# Substitutions in a minibinder against 14 kDa phosphohistidine phosphatase

The target is the metazoan 14 kDa phosphohistidine phosphatase, an enzyme that removes phosphate from histidine.

Target sequence: MAAAEGLSRIPDVDIDPDGVFKYVLIRVRPAEGAGPGKDIVRGYSWAEYHADIYDKIAAEIEKQGYNCECLGGGRISHKSKEKKIHVYGYSVGFGRAKHSVSTEKLKSSYPDYKVTWADEGY

Its site comprises strand residues Lys22 and Arg75, helical residues His50, Ala51, Asp52 and Asp55, and loop residues Glu48, Tyr49, Tyr90 to Phe94, Arg96 and Glu120 to Tyr122.

Starting 91-residue minibinder: MALFRRRSFVEEFEIPDLGLTLVAYRVEGGYVFMVKKGDDRFFVRVSKDAGKLTLSPSSENEDYAVELSYLLSPEEQDAIKEAASLLMRRR

The predicted pose of the binder on its target:
Amino acid sequence: MAAAEGLSRIPDVDIDPDGVFKYVLIRVRPAEGAGPGKDIVRGYSWAEYHADIYDKIAAEIEKQGYNCECLGGGRISHKSKEKKIHVYGYSVGFGRAKHSVSTEKLKSSYPDYKVTWADEGY
Amino acid sequence: MALFRRRSFVEEFEIPDLGLTLVAYRVEGGYVFMVKKGDDRFFVRVSKDAGKLTLSPSSENEDYAVELSYLLSPEEQDAIKEAASLLMRRR
Repeated sequence: MAAAEGLSRIPDVDIDPDGVFKYVLIRVRPAEGAGPGKDIVRGYSWAEYHADIYDKIAAEIEKQGYNCECLGGGRISHKSKEKKIHVYGYSVGFGRAKHSVSTEKLKSSYPDYKVTWADEGY
Repeated sequence: MALFRRRSFVEEFEIPDLGLTLVAYRVEGGYVFMVKKGDDRFFVRVSKDAGKLTLSPSSENEDYAVELSYLLSPEEQDAIKEAASLLMRRR
């Protein structure tokens, strides 16, 4: 169940439907074996801090037989009425995520959206 | 400087997009940050109550309490709290 086939059951993207909220980019790898991992995007308005997101999500995924690493964070502005997502900023503690990676995953999950990113901002 | 005599350095955080450097110190009863903002330097104490982090002026000069919200924008305060949340996760 923790093989590379099992990785497809972990969603690439899970973010709140609207708002400006913190997000993290997480690398997920099988705990056993030498398979490739994948990177996933998680962002939620309930999180006061980037670590709140990472700690919760990593604990859930690790129980399924994976190892997690936080690759950085930032903020997402999700405007569902306008079909726009903007990814920007960084996490003080985890650093700046590669927003271009996050954006490509968001485009795949929201194919009818305009998804943009910037390194600037907080 | 009295604050320097009773503290030990923990960590430094740079936040270049906000023009801030934060120097964290362990003090009796918790943590304080020396905040460098341009040429300004001031201290901020971090407290945690009911799971929520709050910032207040550090120690001996209560005039800082009145001026803190004028010295730090909401984004700057959020950045300081993000740094503090990392230190408190370790403890």

All structures and changes in binding are computed, and none is confirmed by measurement. Each mutant is built on and compared with the reference, the best design so far. Initially this is the starting design, which has no reliably predicted placement on the target.

## p.Phe13Val + p.Glu75Met + p.Arg89Asn

Shrinking the binder's Phe13 in strand 1 and neutralizing Glu75 and Arg89 in helix 2 gives a mutant that ranks lower. Neither design docks convincingly, so contacts cannot explain the difference.

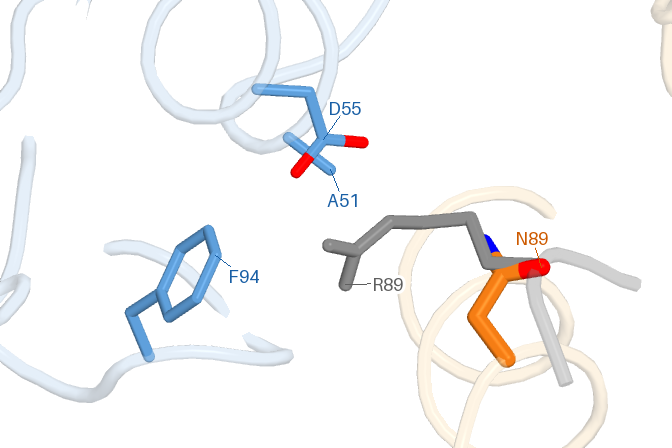
Close-up of p.Arg89Asn with target Ala51, Asp55 and Phe94, showing the old side chain in gray, the new in orange and target residues in blue. Each close-up shows one of several predicted models, with close polar atoms joined by dashes; the text follows the consensus of the predictions, so the two can differ.

## p.Ile15Val + p.Asp17Glu + p.Asp78Glu

This mutant shortens the binder's Ile15 in strand 1 and lengthens two acids, and it comes out behind in the prediction. The changes are conservative, and the placement stays uncertain.

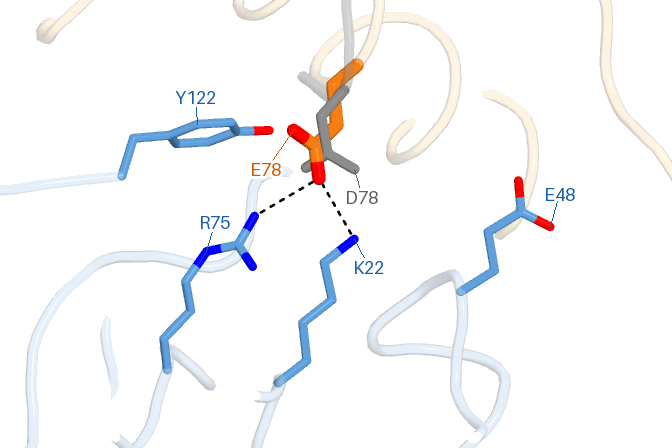
The p.Asp78Glu substitution with target Lys22, Glu48, Arg75 and Tyr122.

## p.Leu18Thr + p.Lys81Arg + p.Glu82Pro

With threonine in the binder's loop after strand 1, and arginine and proline in helix 2, predicted binding is weaker. Proline can disrupt a helix, but there is no dependable pose to support that explanation.

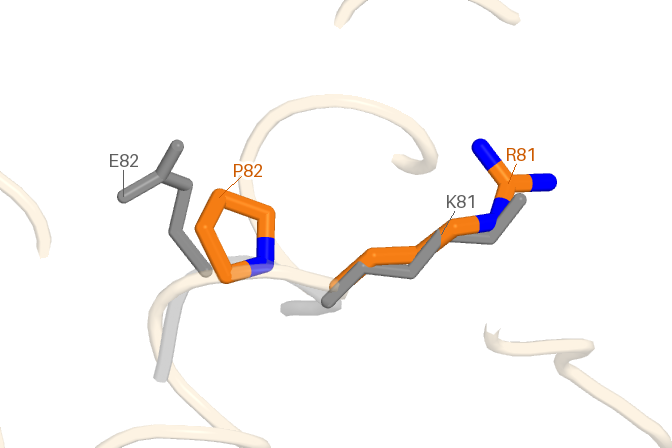
The p.Glu82Pro and p.Lys81Arg substitutions, with the old binder laid onto the new pose and no target residue near enough to draw.

## p.Leu18Trp + p.Asp78Tyr + p.Glu82Asn

Aromatic rings at binder positions 18 and 78, together with asparagine at 82, rank lower. Helix 2 gives up two negative charges, and the added bulk produces no credible interface.

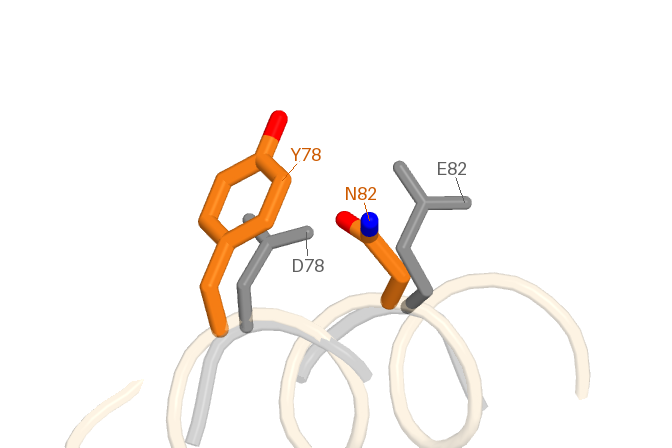
The p.Glu82Asn and p.Asp78Tyr substitutions, with the old binder laid onto the new pose and no target residue within drawing range.

## p.Asp17Glu + p.Arg89Lys

The binder takes a longer acid at 17 and a different base at 89, and falls behind in the prediction. Both charges are preserved, and the docking remains unresolved.

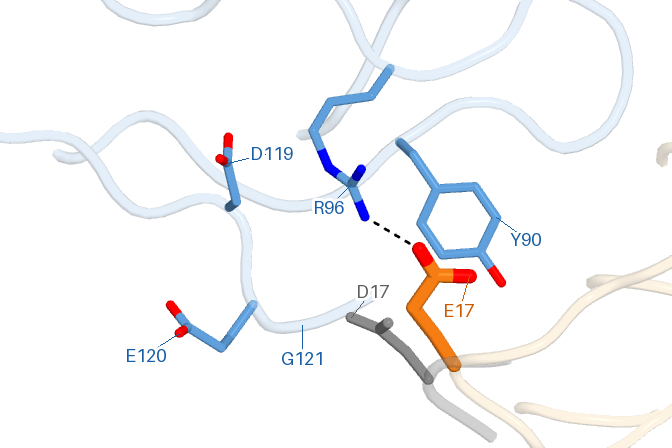
The p.Asp17Glu substitution with target Tyr90, Arg96, Asp119, Glu120 and Gly121.

## p.Tyr70Lys + p.Arg89Lys

Lysines at binder positions 70 and 89 are predicted to weaken binding. A loop trades a ring for a positive charge, but no trustworthy contacts show whether that matters.

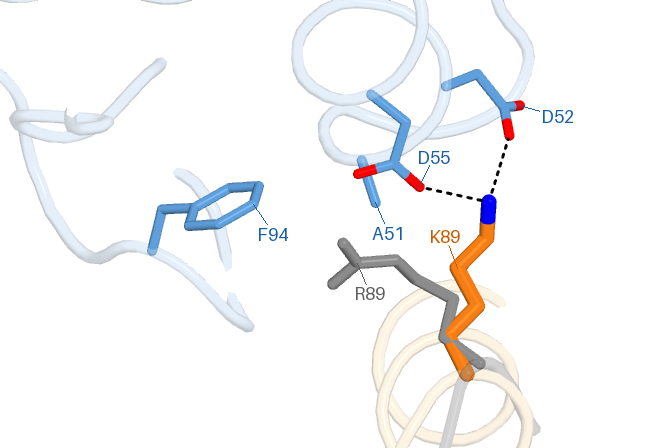
The p.Arg89Lys substitution with target Ala51, Asp52, Asp55 and Phe94.

## p.Phe13Tyr + p.Asp17His

Adding a hydroxyl to the binder's Phe13 and replacing Asp17 with histidine yields a lower-ranking mutant. It finds no settled position either, leaving the cause open.

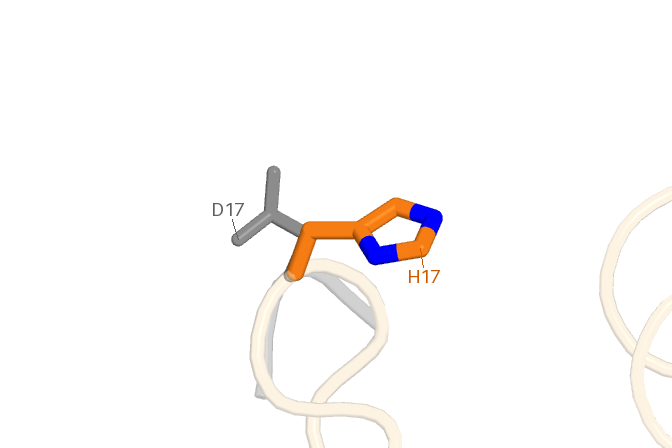
The p.Asp17His substitution, with the old binder laid onto the new pose and no target residue close enough to show.

## p.Asp17Glu + p.Ser85His

With glutamate at binder position 17 and histidine at 85, the modelled interface improves greatly. A well-defined pose appears, and this mutant becomes the reference.

The binder's Glu17 forms a salt bridge with target Arg96, hydrogen-bonds to the Gly121 backbone and rests against Tyr90, Glu120 and Gly121. On helix 2, the binder's His85 lies against target Tyr49 and hydrogen-bonds to Asp52.

Glutamate reaches farther than aspartate, and histidine offers a polar ring that serine lacks, so the pair plausibly anchors two separate patches. Glu17 also appears in two lower-ranking mutants, which suggests that it depends on its context. Neither substitution is tested alone.

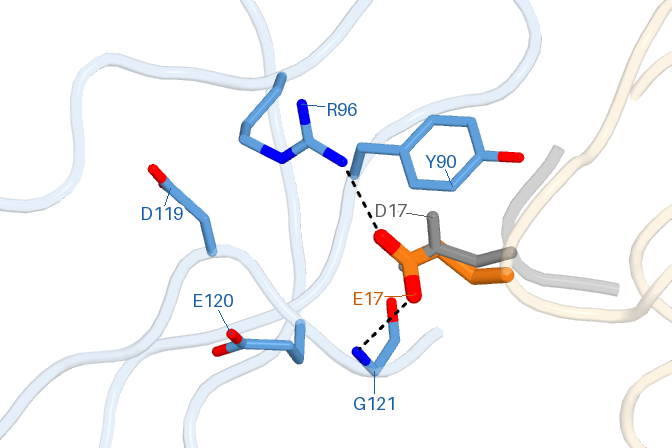
The p.Asp17Glu substitution beside target Tyr90, Arg96, Asp119, Glu120 and Gly121.

## p.Glu75Leu + p.Glu82Arg

Replacing two glutamates in the binder's helix 2 with leucine and arginine ranks far lower, and the pose is no longer reliable. In the reference, binder Glu75 leans on target Tyr122. Binder Glu82 pairs with target Lys22, hydrogen-bonds to the side chain and backbone of His50, and contacts Tyr49 and Val92. Arginine would bring a like charge toward Lys22, a likely penalty, though Leu75 may contribute.

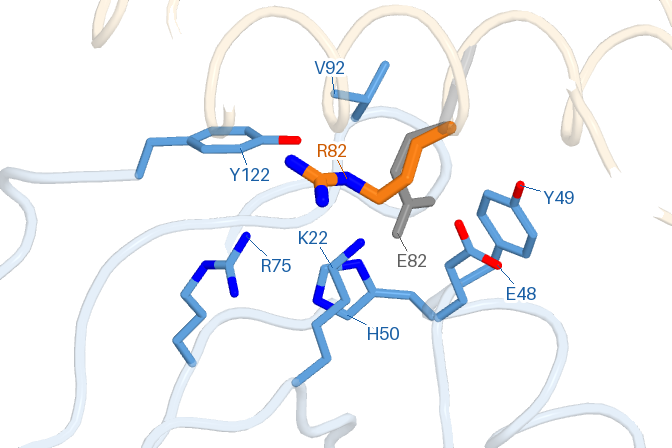
The p.Glu82Arg substitution, with the mutant laid onto the earlier design's pose, among target Lys22, Glu48, Tyr49, His50, Arg75, Val92 and Tyr122.

## p.Glu11Leu + p.Glu17Gly

The binder's Glu11 becomes leucine and Glu17 becomes glycine, and the mutant is predicted to bind much more weakly. Position 11 makes no persistent target contact in either form. Gly17 makes a backbone hydrogen bond to target Tyr90 but loses the Arg96 salt bridge and the glutamate's other contacts, probably the main cost.

Binder Ile15 settles against target Tyr90, while binder Phe13 and Lys81 lose their packing against target Val92 and Tyr49, respectively.

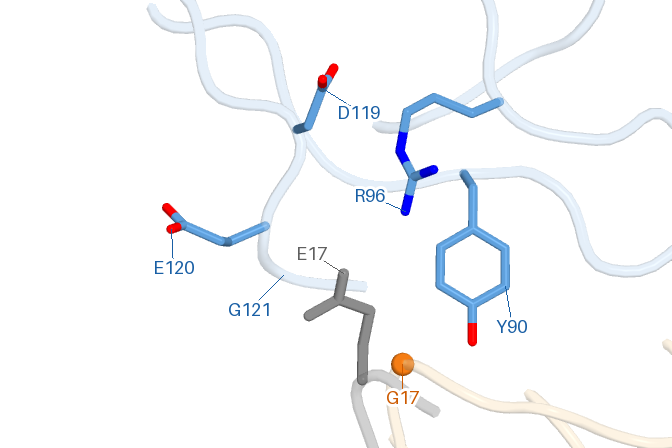
The p.Glu17Gly substitution with target Tyr90, Arg96, Asp119, Glu120 and Gly121.

## p.Leu18Met + p.Leu53Phe

With methionine at binder position 18 and phenylalanine at 53 in strand 5, the modelled interface deteriorates sharply. Both positions keep their target partners, Tyr122 and Tyr49 respectively, so their own contacts do not explain the result.

Elsewhere, binder Ile15 and Leu86 gain packing, but three binder-to-target contacts disappear: Phe13 with Val92, Glu17 with Gly121, and the backbone hydrogen bond between Ala79 and Tyr122. The new shapes may shift how the binder sits.

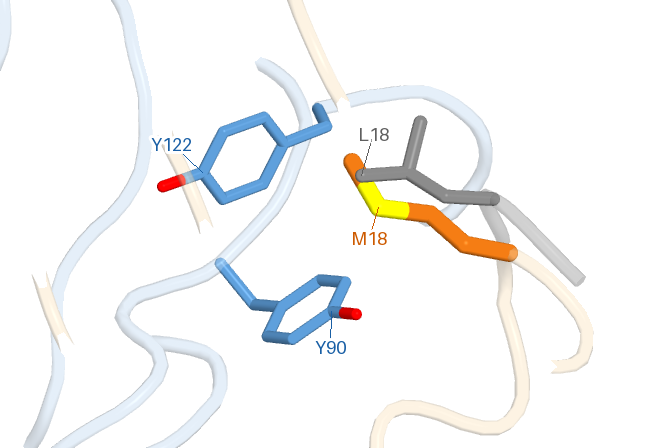
The p.Leu18Met substitution with target Tyr90 and Tyr122.

## p.His85Ala + p.Arg89Lys

Alanine at binder position 85 and lysine at 89 put this mutant far behind in the prediction, without a dependable pose. In the reference, binder Arg89 touches target Ala51 and pairs with Asp55. Lysine keeps that charge, whereas alanine cannot reproduce His85's ring contact with target Tyr49 or its hydrogen bond to Asp52. Losing histidine is the likelier cause, consistent with the uncertain poses of all the Ser85 designs.

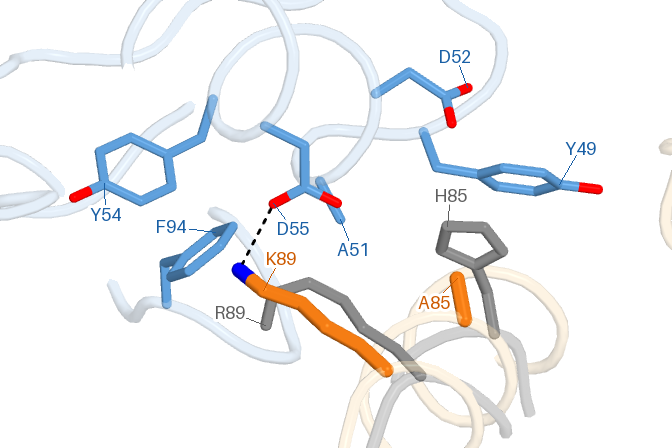
The p.Arg89Lys and p.His85Ala substitutions with target Tyr49, Ala51, Asp52, Tyr54, Asp55 and Phe94.

## p.Leu18Glu + p.Glu75Leu + p.Glu82Asn

Adding an acid at binder position 18 while removing those at 75 and 82 ranks much lower. The placement becomes uncertain. Binder Leu18 and Glu75 both contact target Tyr122 in the reference, and a charged residue at 18 may suit that ring poorly. Asn82 is shorter than glutamate and cannot form the salt bridge with target Lys22. The three effects cannot be separated.

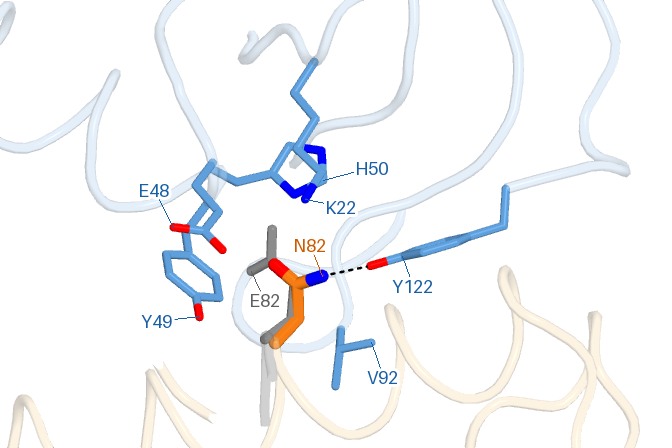
The p.Glu82Asn substitution with target Lys22, Glu48, Tyr49, His50, Val92 and Tyr122.

## p.Ile15Leu + p.Asp78Leu

Leucines at binder positions 15 and 78 make predicted binding far weaker. Ile15 only grazes target Tyr90 and Val92, while Leu15 sits against Val92. Leu78 still contacts target Tyr122 but forfeits the aspartate's hydrogen bond to it and its salt bridges with target Lys22 and Arg75. A hydrocarbon side chain probably serves this basic patch badly.

Binder Glu82 gains a hydrogen bond to target Tyr122, and binder Arg89 gains packing against Asp55. However, binder Glu17, Leu53 and Ala79 each lose a contact.

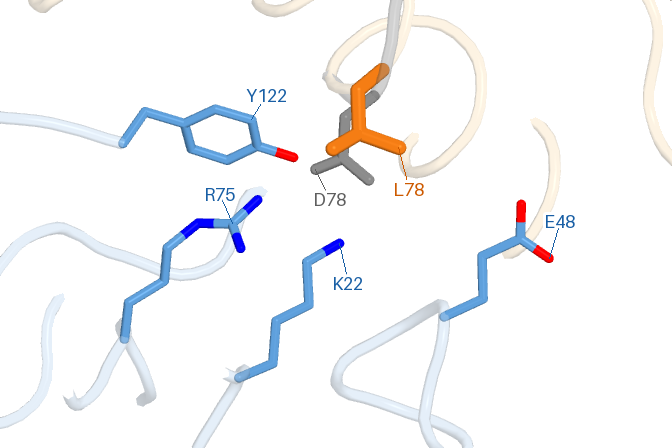
The p.Asp78Leu substitution with target Lys22, Glu48, Arg75 and Tyr122.

## p.Ile15Val + p.Leu86Tyr + p.Arg89Lys

With valine at binder position 15, tyrosine at 86 and lysine at 89, the mutant is predicted to bind more tightly. It becomes the reference.

Although smaller than isoleucine, binder Val15 fits against target Tyr90, Val92 and Tyr122. Binder Tyr86 keeps leucine's contact with target Gly93 and extends to Phe94, a suitable neighbor for an aromatic ring. Binder Lys89 stays against target Ala51 and forms salt bridges with both Asp52 and Asp55, where arginine pairs only with Asp55.

The added contacts appear to outweigh a lost salt bridge between binder Lys81 and target Glu48. No single substitution can take the credit, and both Val15 and Lys89 also occur in lower-ranking mutants lacking His85.

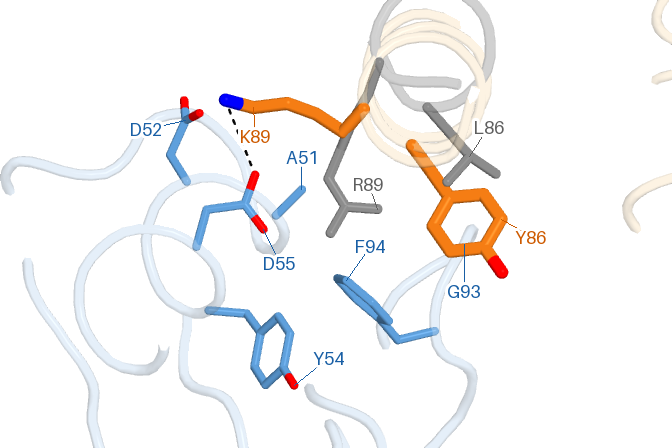
The p.Arg89Lys and p.Leu86Tyr substitutions with target Ala51, Asp52, Tyr54, Asp55, Gly93 and Phe94.

## p.Leu3Glu + p.Arg6Lys + p.Asn61Glu

Changing the binder's Leu3 and Arg6 in helix 1 and Asn61 in a loop leaves the ranking essentially level, and the reference stays. None of these positions contacts the target consistently, before or after. Binder Phe13 picks up target Gly93 without evident benefit.

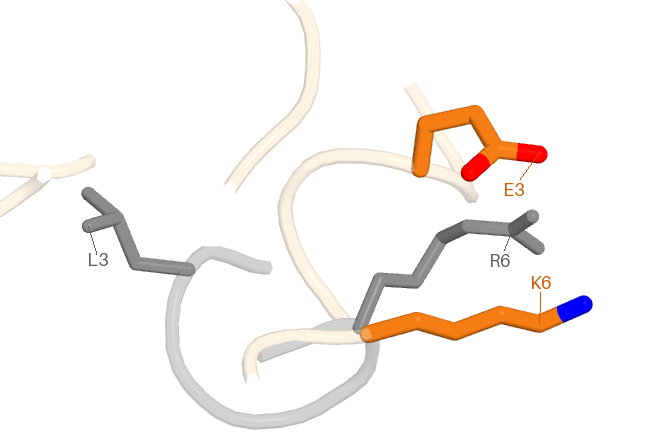
The p.Leu3Glu and p.Arg6Lys substitutions, with the old binder laid onto the new pose and no target residue near enough to draw.

## p.Leu18Pro + p.Glu75Ala + p.Lys81His

Proline at binder position 18, alanine at 75 and histidine at 81 come out far behind in the prediction. Pro18 gives up leucine's contact with target Tyr122 and merely brushes Tyr90. The shorter Ala75 and His81 scarcely reach their target partners, Tyr122 and Tyr49.

Proline may also reshape the binder's loop. Glu17 loses its salt bridge with target Arg96 and swaps packing against Tyr90 for a backbone hydrogen bond, while binder Val15 leaves Tyr122. New contacts from binder Phe13 and Pro16 apparently do not compensate.

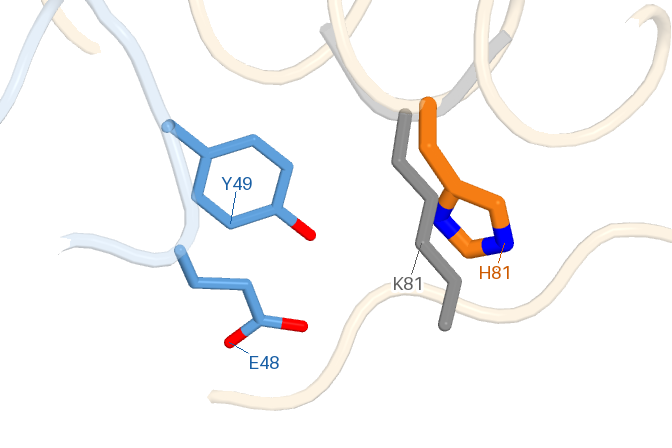
The p.Lys81His substitution with target Glu48 and Tyr49.

## The final design and what the target favors

The best design carries p.Ile15Val + p.Asp17Glu + p.Ser85His + p.Leu86Tyr + p.Arg89Lys. It ranks far higher than the start and has a confidently predicted interface.

Final sequence: MALFRRRSFVEEFEVPELGLTLVAYRVEGGYVFMVKKGDDRFFVRVSKDAGKLTLSPSSENEDYAVELSYLLSPEEQDAIKEAAHYLMKRR

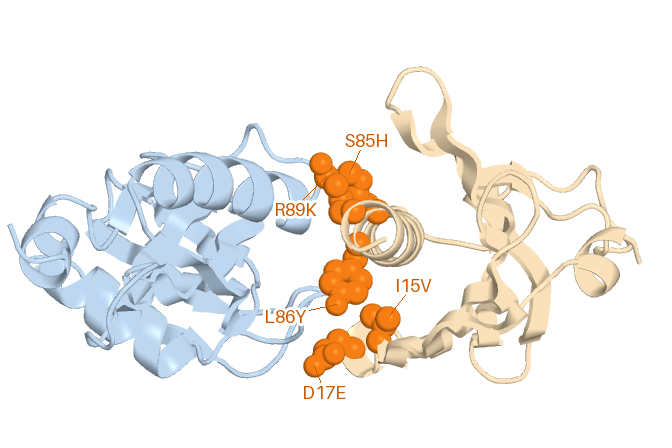
The whole final complex, with the target in pale blue, the binder in pale orange and side chains that differ from the start as orange spheres.

Because every mutant combines substitutions, the preferences at individual positions are inferences. Along binder helix 2, the predictions favor matched charges: aspartate at 78 for target Lys22 and Arg75, glutamate at 82 for Lys22 and His50, and lysine at 89 for Asp52 and Asp55. They also favor rings, with histidine at 85 for target Tyr49 and Asp52, and tyrosine at 86 for Gly93 and Phe94.

In strand 1 and the following loop, they favor glutamate at binder position 17 for target Arg96, flanked by nonpolar Phe13, Val15 and Leu18 covering target Val92, Tyr90 and Tyr122. Binder Glu75 and Ala79 also contact target Tyr122, while binder Leu53 and Lys81 rest on Tyr49.

The predictions argue against removing the acids at binder positions 17, 78 and 82, trimming His85, or replacing side chains that already fit the target's tyrosines, even with chemically similar ones.